Designing a minibinder against a rubrerythrin domain

The target is a bacterial protein containing a rubrerythrin diiron-binding domain, and its site is a helical surface that mixes hydrophobic and charged side chains.

Target sequence: MDEKEYQLEIVEKMARNEDRLNELYVKYAHQFPSRSEFWNGLAREEVGHGAWIRTLKSRIEDGSVKFGTDRFNVDMINDFYTYVQQQELKINKGMPLISALVAAKEIEELMLEKKFFEVFHGDSLELQTLLLALEYSTKNHRSVVIDAWEEERKLMSA

Starting binder, 79 residues: SRREIYREAIRYYRKEFLDLEEELEEIEEEIARVEEGGGSTPEEKEELEEQRDAIKAEMQRVVPIMISLLILLQEEEQQ

All structures and binding outcomes here come from a model, and none has been measured.

The binder's first helix lies along the target's L125, Q128, L132 and Y136. Its second covers the target's W52, T129, L130, A133 and Y136, then reaches polar T55, S58, R59 and E126. Each mutant is compared with the template, the best design so far, which is initially the starting binder.

Think of I10Q+E21D as a predicted downgrade to binding. On the first helix, I10 rests against the target's L125 and T129, whereas polar Q10 keeps only L125. D21 avoids the like-charge pairing of E21 with the target's E135 but merely grazes its K139. The second helix also loses hydrogen bonds. Poorer packing may be responsible, though the substitutions cannot be separated, and neither is kept.

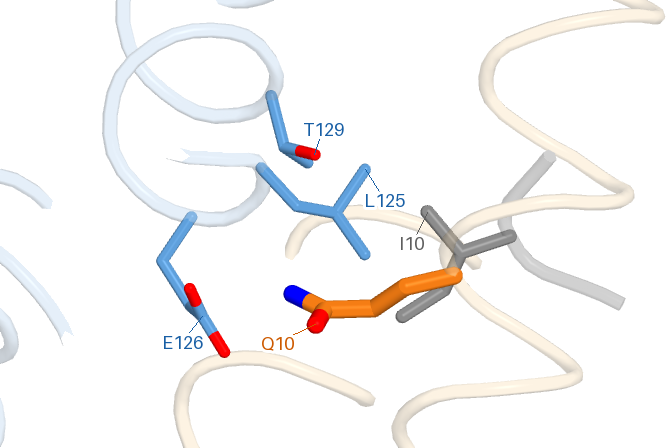
I10Q near the target's L125, E126 and T129, with the old side chain gray, the new one orange and target residues blue. These views use one predicted model apiece and draw its polar contacts as dashes; only those that persist from model to model count as bonds in the text.

It seems that Q74S, placed in the template, is strongly favorable to predicted binding. Near the end of the second helix, Q74 hydrogen-bonds to the target's S58 and T55 backbone and leans on its R59. S74 instead sits against T55 and makes a backbone hydrogen bond with S58. The binder's R3 gains a salt bridge to the target's D62, though it also nears R59, and the binder's E77 no longer crowds the target's like-charged E126. The smaller side chain probably lets the helix settle better. This mutant becomes the template.

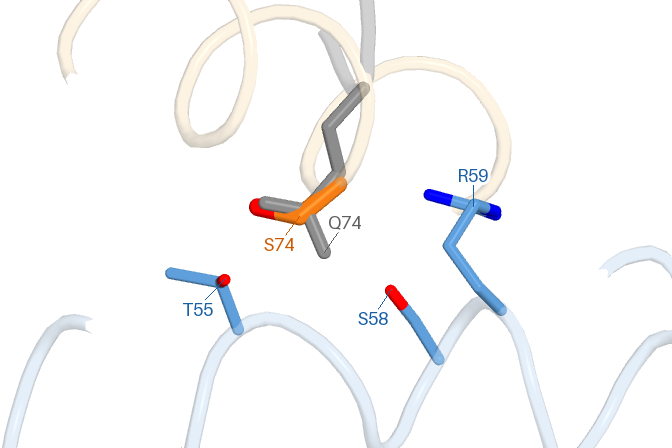
Q74S beside the target's T55, S58 and R59.

The F17N+E21Y mutant's predicted binding falls far below the template's. On the first helix, F17 lies against the target's L132 and Y136, and E21 is near its E135. The mutant cannot be placed reliably on the target, so its contacts are unknown. Losing an aromatic ring from a hydrophobic patch is a plausible cause, but this pair alone cannot establish it.

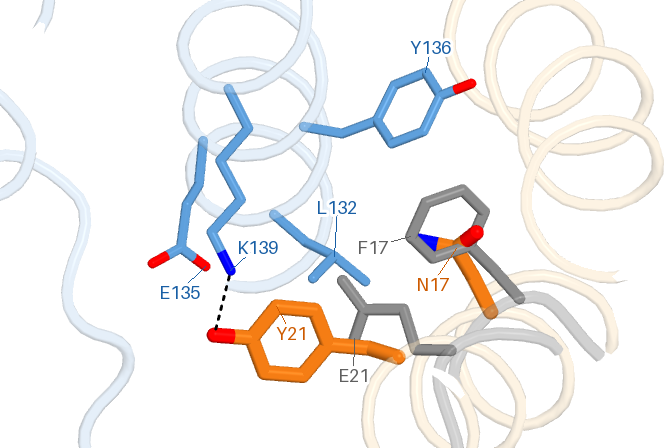
F17N+E21Y with the target's L132, E135, Y136 and K139.

With L18F, the binder is predicted to hold the target about as tightly. Both side chains meet the target's L132 from the first helix, suggesting room for either large hydrophobe. The binder's R14 and V63 pick up contacts without net benefit, and L18 stays.

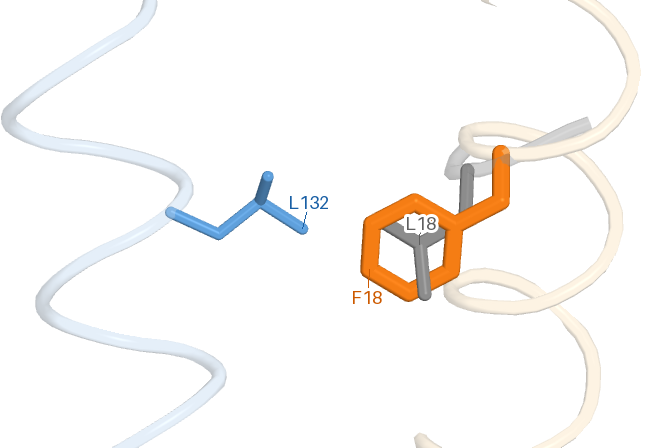
L18F against the target's L132.

The computed effect of R7Q on binding is neutral. Early in the first helix, R7 lies on the target's L125 and forms a salt bridge with its E126. Q7 keeps the packing and substitutes a hydrogen bond, so the charge appears dispensable. The template is unchanged.

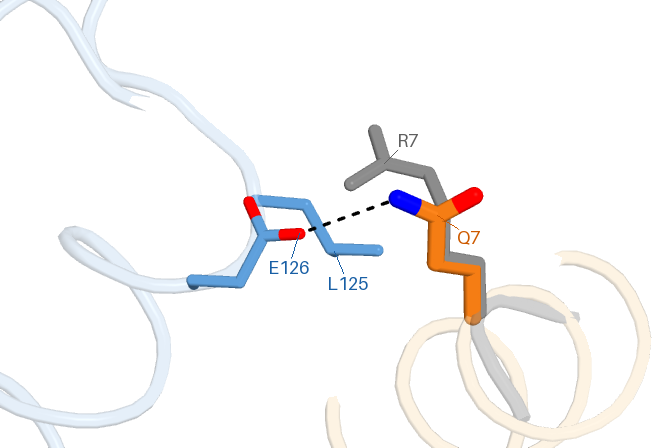
R7Q with the target's L125 and E126.

Next comes R7H+I67L, and predicted binding is greatly diminished by it. The shorter H7 hardly reaches the target's L125 and E126, both of which R7 engages. On the second helix, L67 meets the target's W52 and A133 just as I67 does, while backbone hydrogen bonds at the binder's L73 and S74 disappear. Lost reach at 7 or altered branching at 67 could be responsible. Neither substitution is kept.

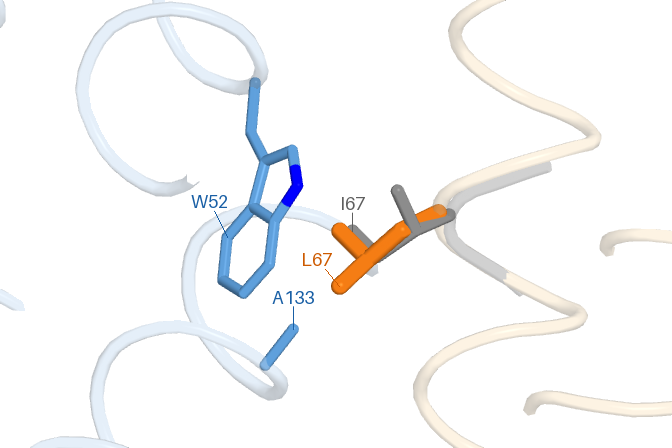
I67L against the target's W52 and A133.

Think of E21F as a step down in modelled binding. It removes the binder's negative charge near the target's E135, but the new ring only brushes the target's K139. The contacts do not explain the loss, and E21 stays. Removing an apparent repulsion is no guarantee of improvement.

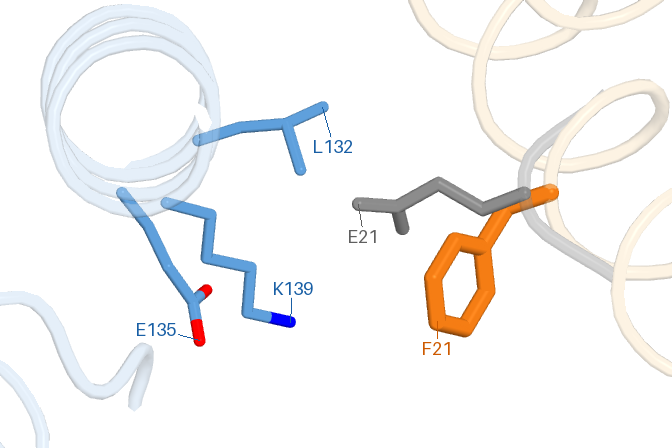
E21F near the target's L132, E135 and K139.

Placed in the template, R3Q+L70K seems highly unfavorable to predicted binding. R3, at the start of the first helix, pairs with the target's D62 and lies near its R59. L70, on the second, nestles among the target's E126, T129 and L130. Neither replacement keeps a stable contact, and the binder adopts a different pose. A charged lysine probably suits leucine's snug position poorly, though R3Q may contribute.

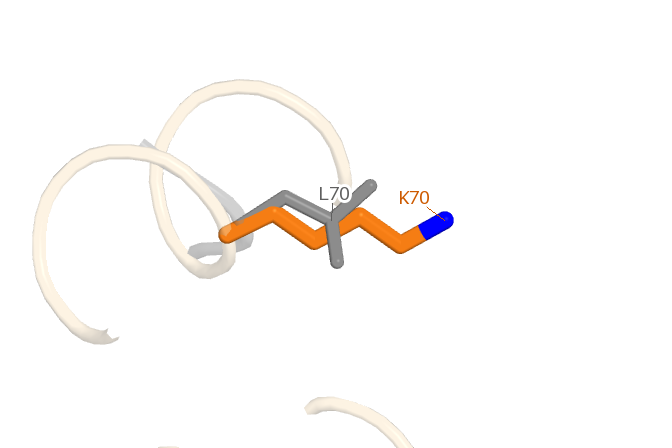
L70K, with the old binder overlaid on the new pose and no target residue close enough to draw.

The E75D mutant's predicted binding parallels the template's. E75, late in the second helix, only skims the target's R59, and the shorter D75 has no lasting contact. There seems little to lose here, and E75 remains.

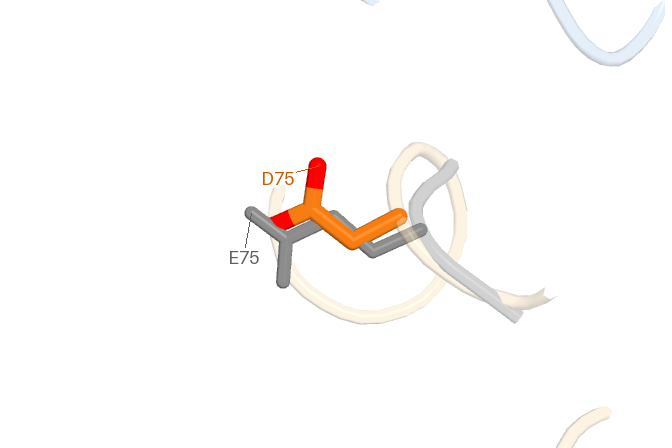
E75D, with no target residue near enough to show.

With F17R, the binder is predicted to hold the target far less tightly. The ring covering the target's L132 and Y136 gives way to a flexible, charged chain, and no dependable pose emerges. This single substitution shows that F17 matters in the model, probably because it shields that hydrophobic patch. The same reasoning fits the earlier mutant containing F17N.

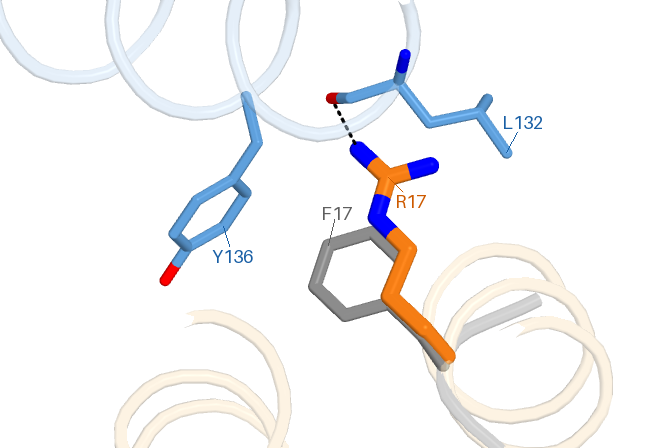
F17R with the target's L132 and Y136.

The predicted effect of E30Q on binding is neutral. Neither side chain at this first-helix position engages the target consistently, which likely explains why removing the charge makes no real difference. E30 is retained.

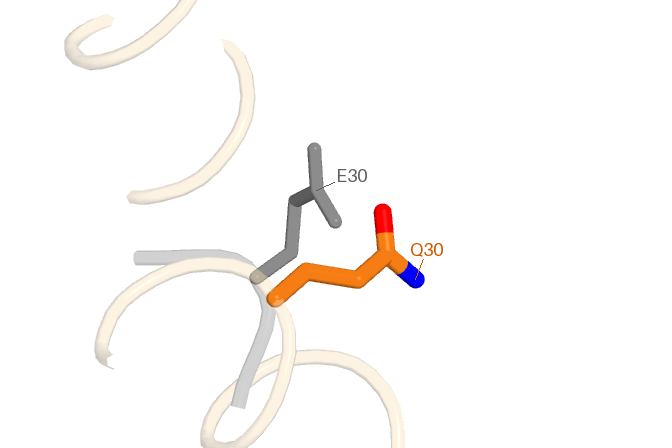
E30Q, with no target residue within drawing range.

Next comes R3I+E77A, and predicted binding is enhanced by it. I3 gives up the salt bridge to the target's D62 but also removes a positive charge beside its R59, which it just grazes. At the end of the second helix, E77 only brushes that same R59, whereas A77 rests on the target's S58. The binder's S74 gains hydrogen bonds to the target's S58 and T55 backbone. A closer fit may explain the gain, though neither substitution can be credited alone. Both enter the template.

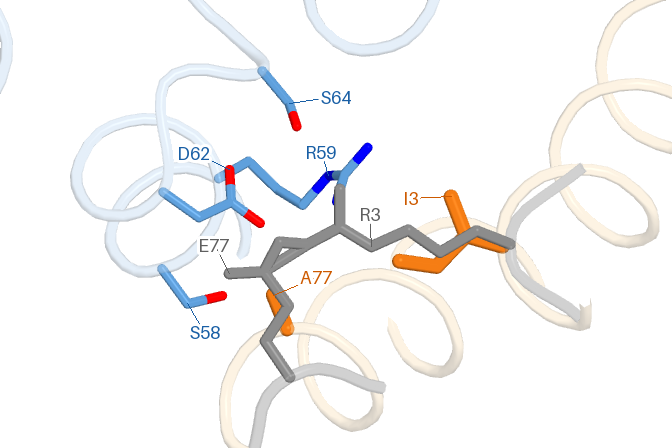
R3I+E77A near the target's S58, R59, D62 and S64.

Think of L18M+L70Q as a loss in predicted binding. M18 scarcely reaches the target's L132, on which L18 rests. Q70 still lies against the target's E126 and T129 and hydrogen-bonds to the E126 backbone, but loses the contact L70 makes with L130. The binder's A77 also leaves the target's S58. The new bond apparently cannot repay the combined loss of packing, so both leucines stay.

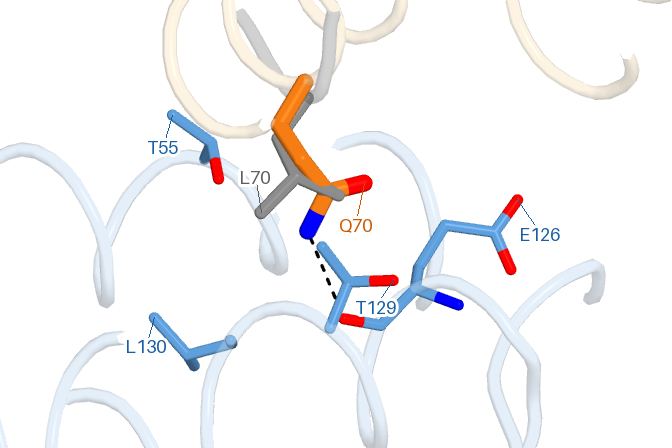
L70Q among the target's T55, E126, T129 and L130.

M66L, placed in the template, seems inconsequential for predicted binding. Methionine and leucine both sit on the target's T129 from the second helix, so similar hydrophobic bulk appears sufficient. M66 is kept.

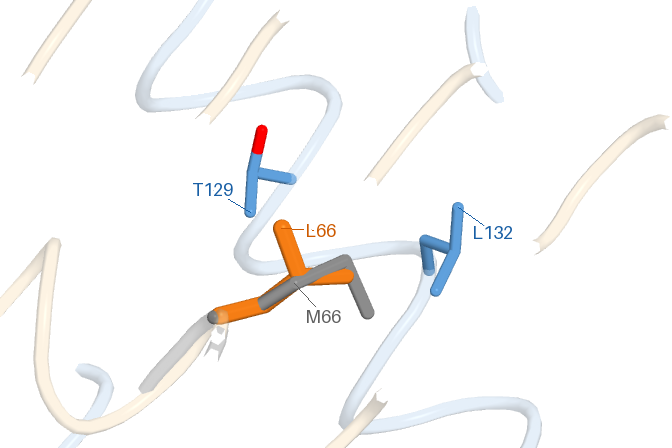
M66L near the target's T129 and L132.

The L70A mutant's predicted binding greatly underperforms the template's. Alanine keeps none of leucine's steady contacts with the target's E126, T129 and L130, and the binder's A77 again loses the target's S58. This isolates L70 as a likely anchor. Together with the lysine and glutamine mutants, it suggests that the position needs both bulk and nonpolar character.

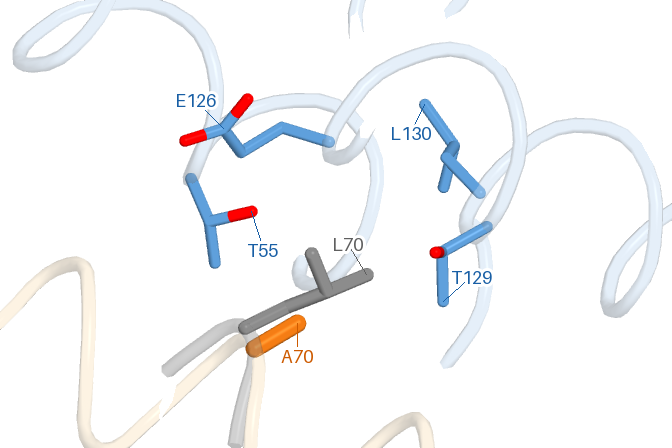
L70A with the target's T55, E126, T129 and L130.

With R7Q in the current template, the binder is predicted to hold the target about as tightly. Q7 again keeps the target's L125 and trades the salt bridge with its E126 for a hydrogen bond. It also removes a like charge that now lies near the target's R59, without evident benefit, so R7 stays.

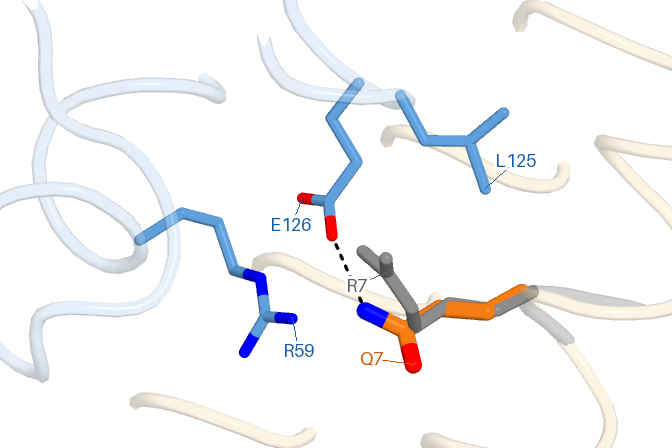
R7Q with the target's R59, L125 and E126.

The best design carries R3I+Q74S+E77A. It has a confidently modelled interface and is predicted to bind far better than the starting binder.

Final sequence: SRIEIYREAIRYYRKEFLDLEEELEEIEEEIARVEEGGGSTPEEKEELEEQRDAIKAEMQRVVPIMISLLILLSEEAQQ

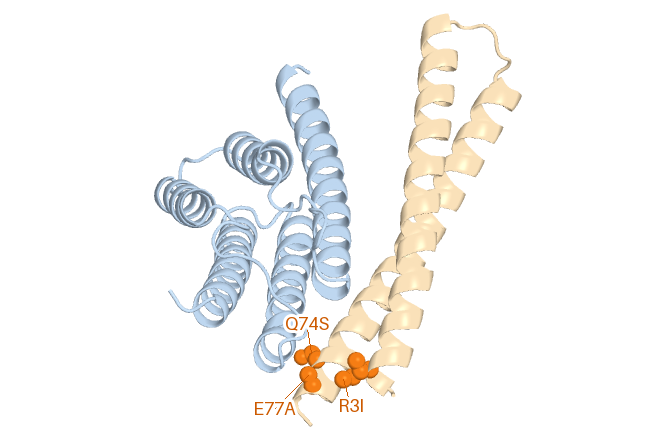
The final complex, with the target pale blue, the binder pale orange and side chains that differ from the start as orange spheres.

For this target, the predictions favor two hydrophobic anchors on the binder: F17 over the target's L132 and Y136, and L70 among its E126, T129 and L130. Binder positions 18 and 66 accept other large hydrophobes, while I10 and I67, changed only in losing pairs, are safest left alone. Position 7 suits arginine or glutamine, either of which reaches the target's L125 and E126. Near the target's T55 and S58, the predictions favor a small serine at binder position 74, along with alanine at 77 paired with isoleucine at 3. They argue against charging either anchor, shrinking L70, or replacing the binder's E21 with an aromatic ring.